# A nanobody against a bacterial MPN domain

A phenylalanine on a β-strand is the landmark of this site on an MPN domain-containing protein from Gammaproteobacteria. The site also includes aliphatic strand residues and a polar loop bearing glutamine, histidine and arginine.

Target sequence: MQYHDYEVFALLLLDTQHRVIAFRELFRGTLDSASVYPREVVKTALERNAAAVLLIHNHPSRNPEPSRADRELTIKLKDALNMVGTRTLDHIVVACEGCVSLAELGYL

Starting nanobody (VHH) sequence: QWQLVESGGGLVQAGGSLRLSCTASGRSARVNFDGWYRQTAGNEREWVAFIDNGGVTDYADSVKGRFTISRDNAKNTVYLQMNSLKPEDTAVYYCARTNLRLGDLNTPDYWGQGTPVTVSS

Every structure and binding outcome here comes from computation, with no experiment behind it. Residues are numbered sequentially along each chain, without an antibody scheme.

At the start, binder F33 and L100 lie against the target's hydrophobic strands, while binder Y37 and W47 meet the target's Q17–R19 loop. Each mutant makes one change to the current lead, meaning the best nanobody so far.

## CDR3 and the CDR2 aromatic

Problem: Binder D109, in CDR3, only grazes target V20. Which is predicted to bind more strongly, D109L or the current lead?

Solution: The current lead, still the starting design, appears stronger. The mutant cannot be placed reliably on the target. Losing the charge may matter, though so faint a contact does not explain the result.

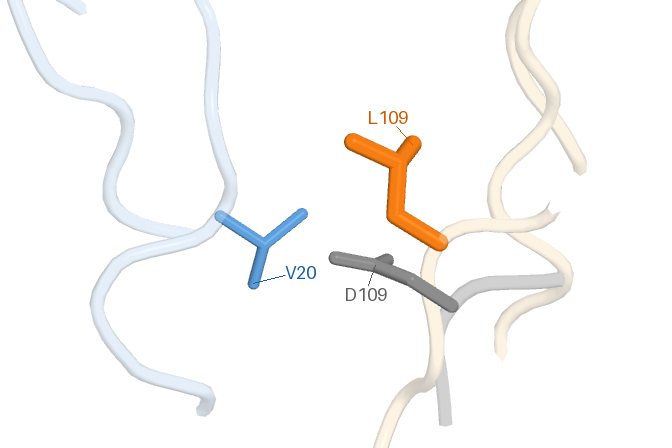
D109L is shown near target V20, with the old side chain gray, the new one orange and the target blue. These views use one predicted model apiece and draw its polar contacts as dashes; the text counts only contacts that most of the models share.

Problem: Binder F50, in CDR2, rests against target H18 and L89. Does F50I give better predicted affinity?

Solution: No, predicted affinity is far poorer, and no dependable binding geometry emerges. Isoleucine is also hydrophobic, but its branched shape probably cannot replace a flat ring against the histidine.

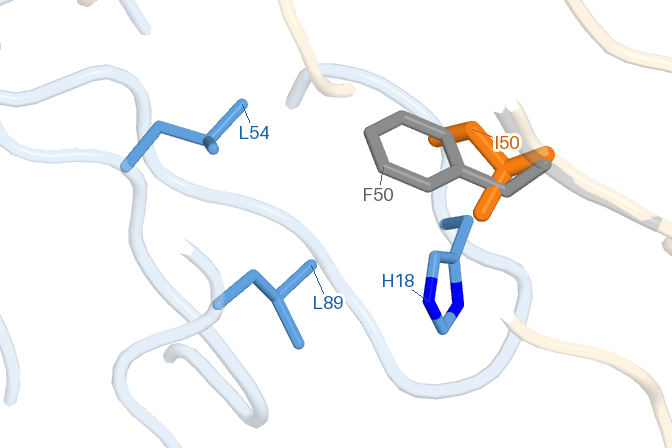
F50I is laid onto the earlier design's pose, with target H18, L54 and L89.

Problem: D109Y puts an aromatic ring where the CDR3 aspartate brushes target V20. How does modelled binding compare with the current lead's?

Solution: The mutant is predicted to bind far worse, and its placement is uncertain. Leucine and tyrosine both fall short here, which suggests that the small, acidic side chain is useful.

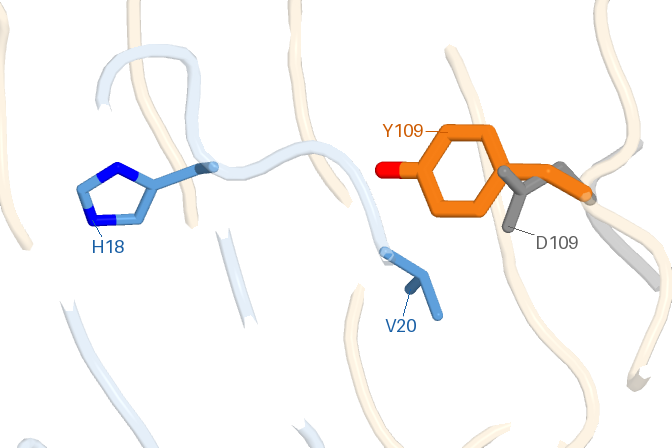
D109Y is laid onto the earlier design's pose, with target H18 and V20.

Problem: Binder R101, in CDR3, scarcely reaches target F23. Would R101L be expected to raise or lower binding?

Solution: Neither; predicted binding is about the same, so the current lead stays. The leucine finds no lasting partner. Binder Y37 loses its hydrogen bond to the target H18 backbone, and binder L102 leaves target N58, so both contacts seem dispensable.

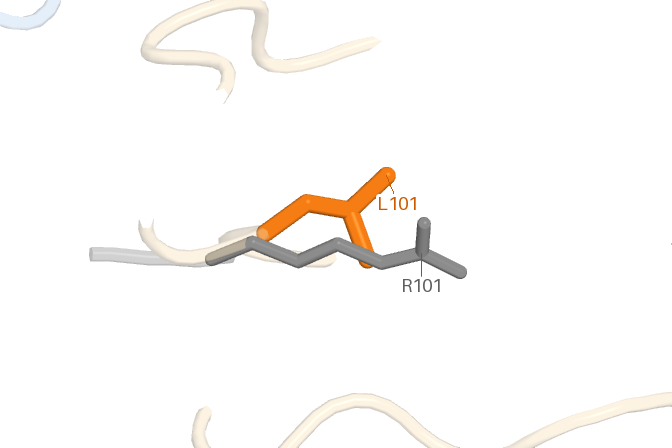
R101L is shown with no target residue near enough to draw.

Problem: Binder L100, in CDR3, nestles against target L12, F23 and I56. Would you expect L100F to help engagement?

Solution: No, modelled engagement seems unaffected, and leucine is retained. The ring meets the same three residues, while binder L102 gains contact with target H57 and binder R30 loses it with target V94. This patch apparently accepts either hydrophobic shape.

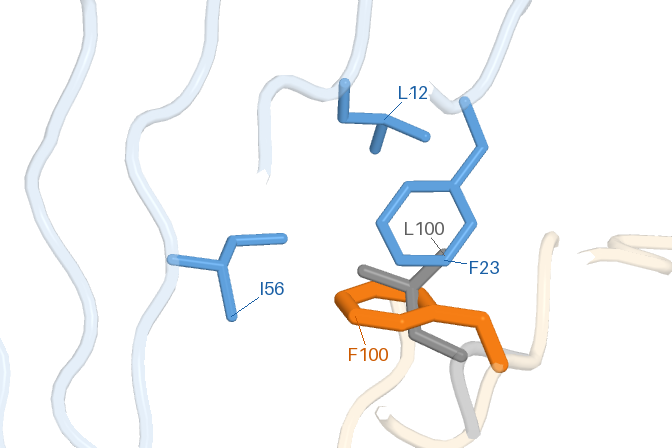
L100F is shown with target L12, F23 and I56.

Problem: Binder L105, in CDR3, lightly touches target F23 and E25. Does L105Q cost anything in predicted binding?

Solution: No, it gains predicted binding and becomes the current lead. Glutamine merely skims target F23, so the contacts do not explain the gain. A polar amide may be more comfortable than leucine near an acidic residue.

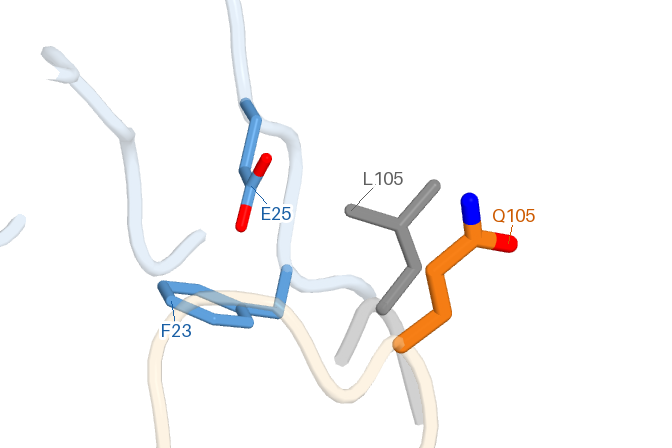
L105Q is shown with target F23 and E25.

## The rings in CDR1 and CDR2

Problem: F50Y adds a hydroxyl to the CDR2 ring lying against target H18 and L89. Which ranks higher in predicted binding, mutant or current lead?

Solution: The current lead is predicted to bind far more strongly. The mutant has no convincing docked position. Together with F50I, this suggests a close fit that needs a ring but cannot accommodate an added polar group.

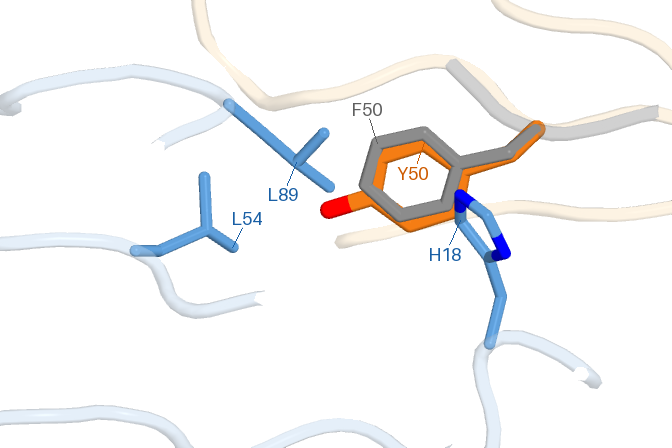
F50Y is laid onto the earlier design's pose, with target H18, L54 and L89.

Problem: Binder F33, in CDR1, sits among target L12, L54, I56 and I92. Does F33W improve computed affinity?

Solution: No, computed affinity is far poorer, and the arrangement of the complex becomes uncertain. Tryptophan's double ring is probably too large for this aliphatic cluster.

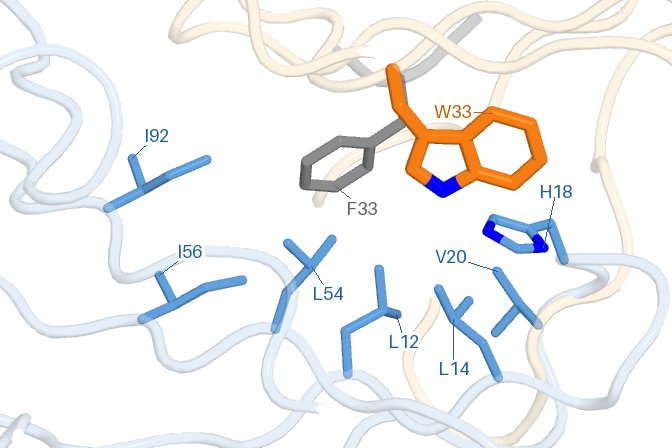
F33W is laid onto the earlier design's pose, with target L12, L14, H18, V20, L54, I56 and I92.

Problem: F33N offers those same four target residues a small amide in place of the ring. How does the mutant compare with the current lead?

Solution: It is predicted to bind far worse, again without a trustworthy placement. Asparagine likely underfills the space, and the surrounding hydrocarbon side chains offer it no hydrogen bonds.

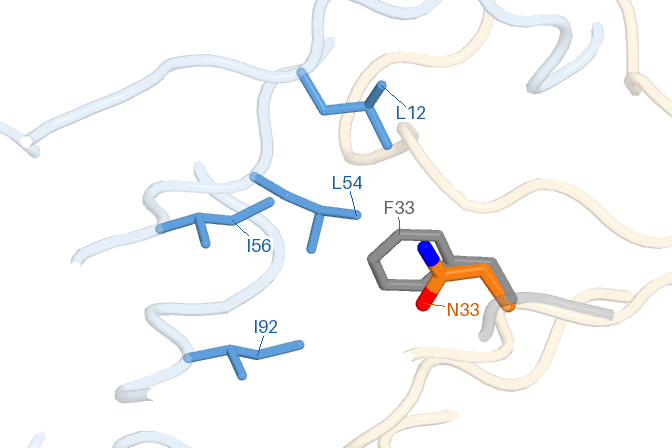
F33N is laid onto the earlier design's pose, with target L12, L54, I56 and I92.

## The CDR2 and CDR3 loops

Problem: Binder G54, in CDR2, makes glancing contact with target S101 and E104. Should G54I raise or lower predicted binding?

Solution: It lowers predicted binding sharply. The mutant has no well-defined position on the target. Isoleucine branches at its β-carbon, right beside the backbone, and may crowd a loop shaped around glycine.

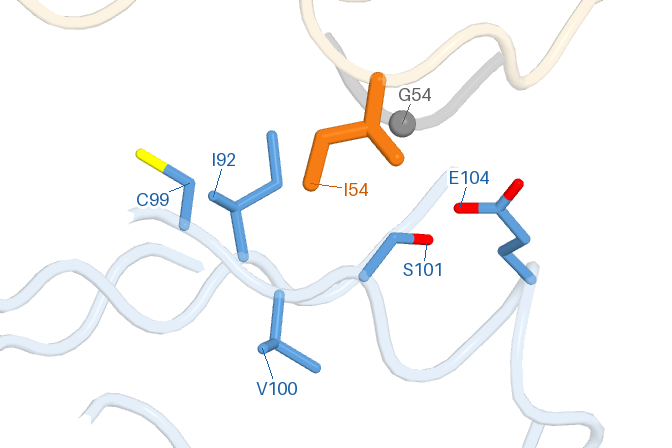
G54I is shown with target I92, C99, V100, S101 and E104.

Problem: Binder G103, in CDR3, hydrogen-bonds through its backbone to target E25. Would you expect G103S to help engagement?

Solution: Yes, it is predicted to help, and it joins L105Q in the current lead. Serine holds no steady contact itself, but binder Q105 now leans on target F23 and hydrogen-bonds to target E25. Binder L100 trades target L12 for I56, and binder T98 leaves target V20. Serine may act indirectly, restricting the loop to a shape that suits its neighbors.

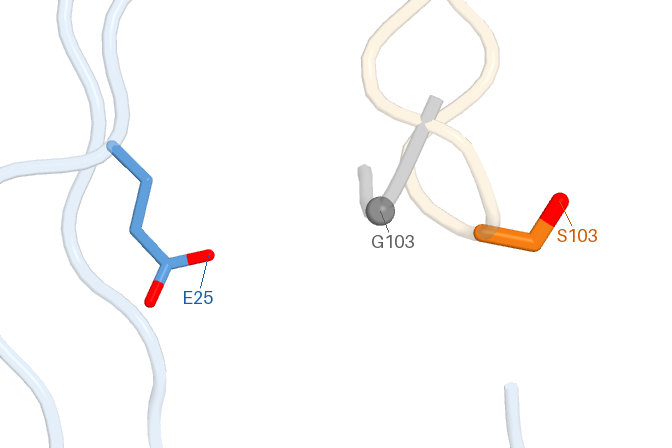
G103S is shown with target E25.

Problem: Binder L100 now lies against target F23 and I56. Does L100Y carry a cost in modelled binding?

Solution: Yes, much of the modelled binding is lost, along with any reliable placement. Since phenylalanine is tolerated in an earlier lead, the likely trouble is a hydroxyl in a hydrophobic patch, although the loop has also changed since that comparison.

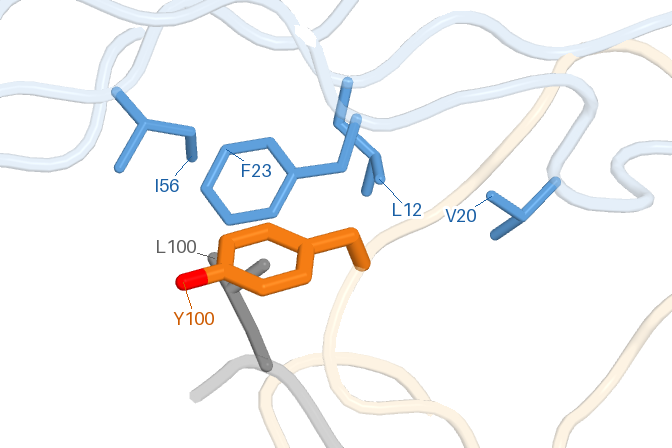
L100Y is laid onto the earlier design's pose, with target L12, V20, F23 and I56.

## CDR2 beside target D90 and S101

Problem: G54V adds a small branched side chain where glycine grazes target S101 and E104. Which is expected to bind more strongly, mutant or current lead?

Solution: The current lead, by a wide predicted margin. Valine meets target C99 and S101, binder V56 reaches target A103 and E104, and binder D52 stops packing against target D90. The added contacts do not explain the loss; as with isoleucine, β-branching may strain the loop.

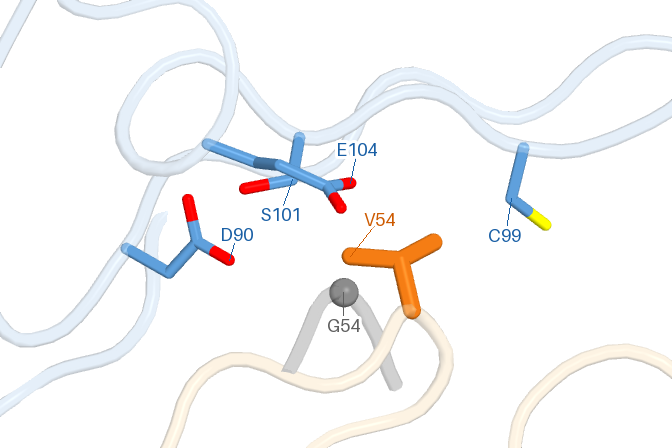
G54V is shown with target D90, C99, S101 and E104.

Problem: G54R replaces the same glycine, near target S101 and E104, with a long, positive side chain. Does predicted affinity improve?

Solution: No, predicted affinity is far poorer, and no credible binding geometry results. Any attraction to nearby acids is probably outweighed by the difficulty of fitting such a bulky, charged group.

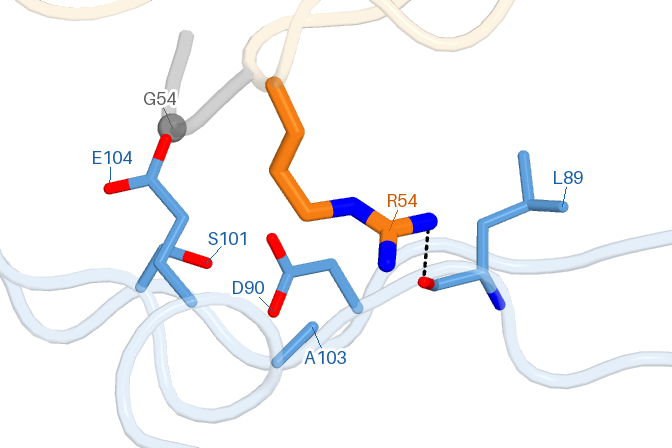
G54R is shown with target L89, D90, S101, A103 and E104.

Problem: G54L puts leucine at this position, where glycine hardly reaches target S101 and E104. How does the mutant compare with the current lead?

Solution: It is predicted to bind better, and G54L is carried forward. Leucine settles against target I92, C99, V100 and S101. Binder V31 gains target I92 and binder V56 gains target E104, while binder D52 loses its packing on target D90. Leucine branches one carbon farther out than valine or isoleucine, which plausibly lets it cover the strands without crowding its own backbone.

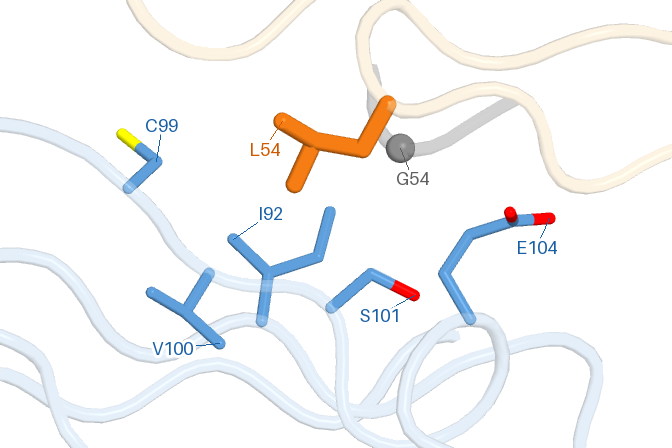
G54L is shown with target I92, C99, V100, S101 and E104.

Problem: Binder D52, in CDR2, sits close to another aspartate, target D90. Would D52T be expected to raise or lower binding?

Solution: It is expected to raise binding, and this mutant becomes the current lead. Threonine makes no persistent target contact, so the benefit probably comes from removing repulsion between negative charges.

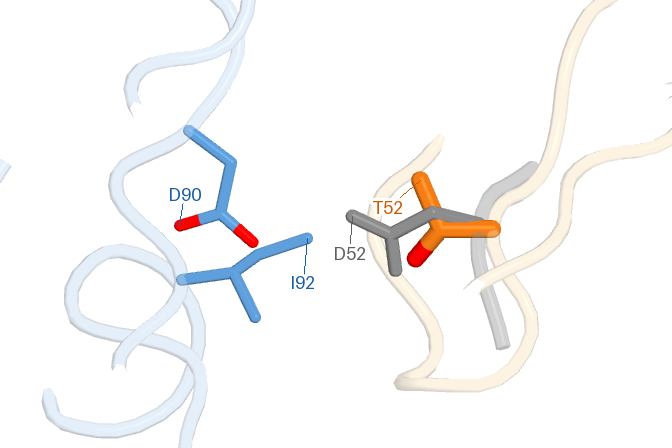
D52T is shown with target D90 and I92.

## Polar contacts in CDR3 and CDR1

Problem: Binder Q105 rests on target F23 and hydrogen-bonds to target E25. Would you expect Q105I to help engagement?

Solution: No, it is predicted to hinder engagement greatly. Isoleucine cannot make that hydrogen bond and only brushes target F23. Binder T107 loses target V20 and F23, although binder F50 gains target L14. Glutamine outranks both leucine and isoleucine here, suggesting a preference for a polar side chain.

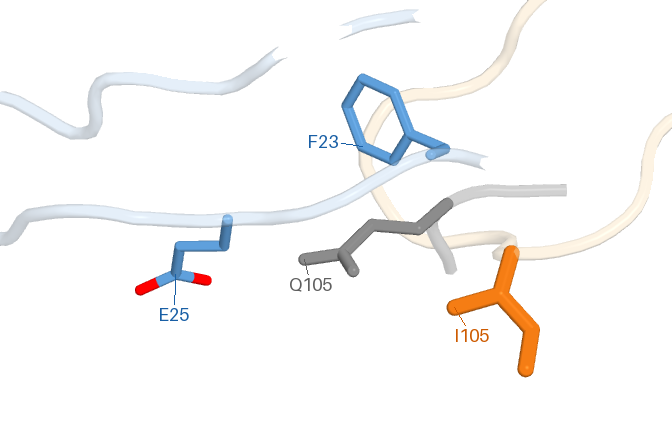
Q105I is shown with target F23 and E25.

Problem: Binder R30, in CDR1, hydrogen-bonds to the backbone of target A95 and lies against target C99. Does R30I cost any predicted binding?

Solution: Yes, predicted binding drops, so arginine stays. Isoleucine keeps the contact with target C99, which points to the missing hydrogen bond as the likely cause.

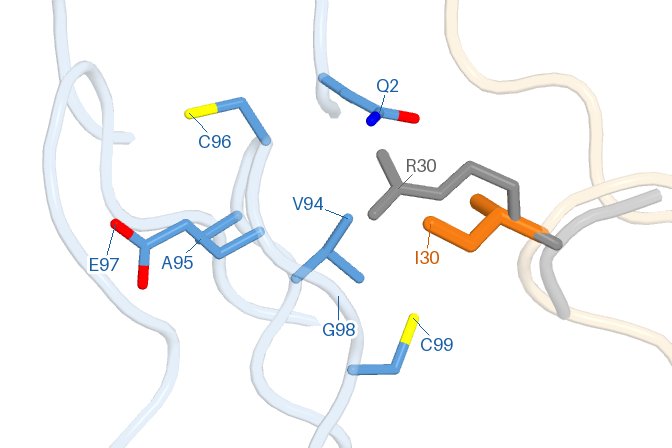
R30I is shown with target Q2, V94, A95, C96, E97, G98 and C99.

## The whole interface

The best design of the series carries D52T/G54L/G103S/L105Q. It is predicted to bind far better than the starting nanobody, and its interface is modelled with confidence.

Its sequence: QWQLVESGGGLVQAGGSLRLSCTASGRSARVNFDGWYRQTAGNEREWVAFITNLGVTDYADSVKGRFTISRDNAKNTVYLQMNSLKPEDTAVYYCARTNLRLSDQNTPDYWGQGTPVTVSS

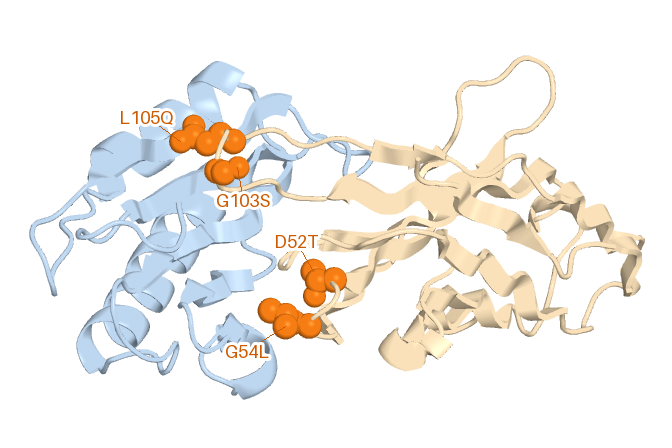
The final complex is shown with the target pale blue, the binder pale orange and the side chains that differ from the start as orange spheres.

Against this target, the predictions favor closely fitted hydrophobic side chains. Binder F33 covers target L12 and V20 in the final model, and binder F50 covers target H18 and L89. Binder position 100 accepts leucine or phenylalanine against target L12, F23 and I56, while position 54 prefers leucine against target I92 and C99–S101.

Around these, the models favor polar partners: binder R30 for the target A95 backbone, binder Q105 for target E25, and binder D109, which forms a salt bridge with target R19 in the final complex. Serine at binder 103 and a neutral threonine at binder 52 appear to help without steady contacts of their own. Binder Y37 and W47 hold the target's Q17–R19 loop, and binder D58 pairs with target H18 and R87, though no mutant tests them.

The predictions argue against tyrosine at binder 50 or 100, resizing the rings at 33 and 50, β-branched residues or arginine at 54, an acid beside target D90, and hydrophobic replacements at binder 30, 105 or 109.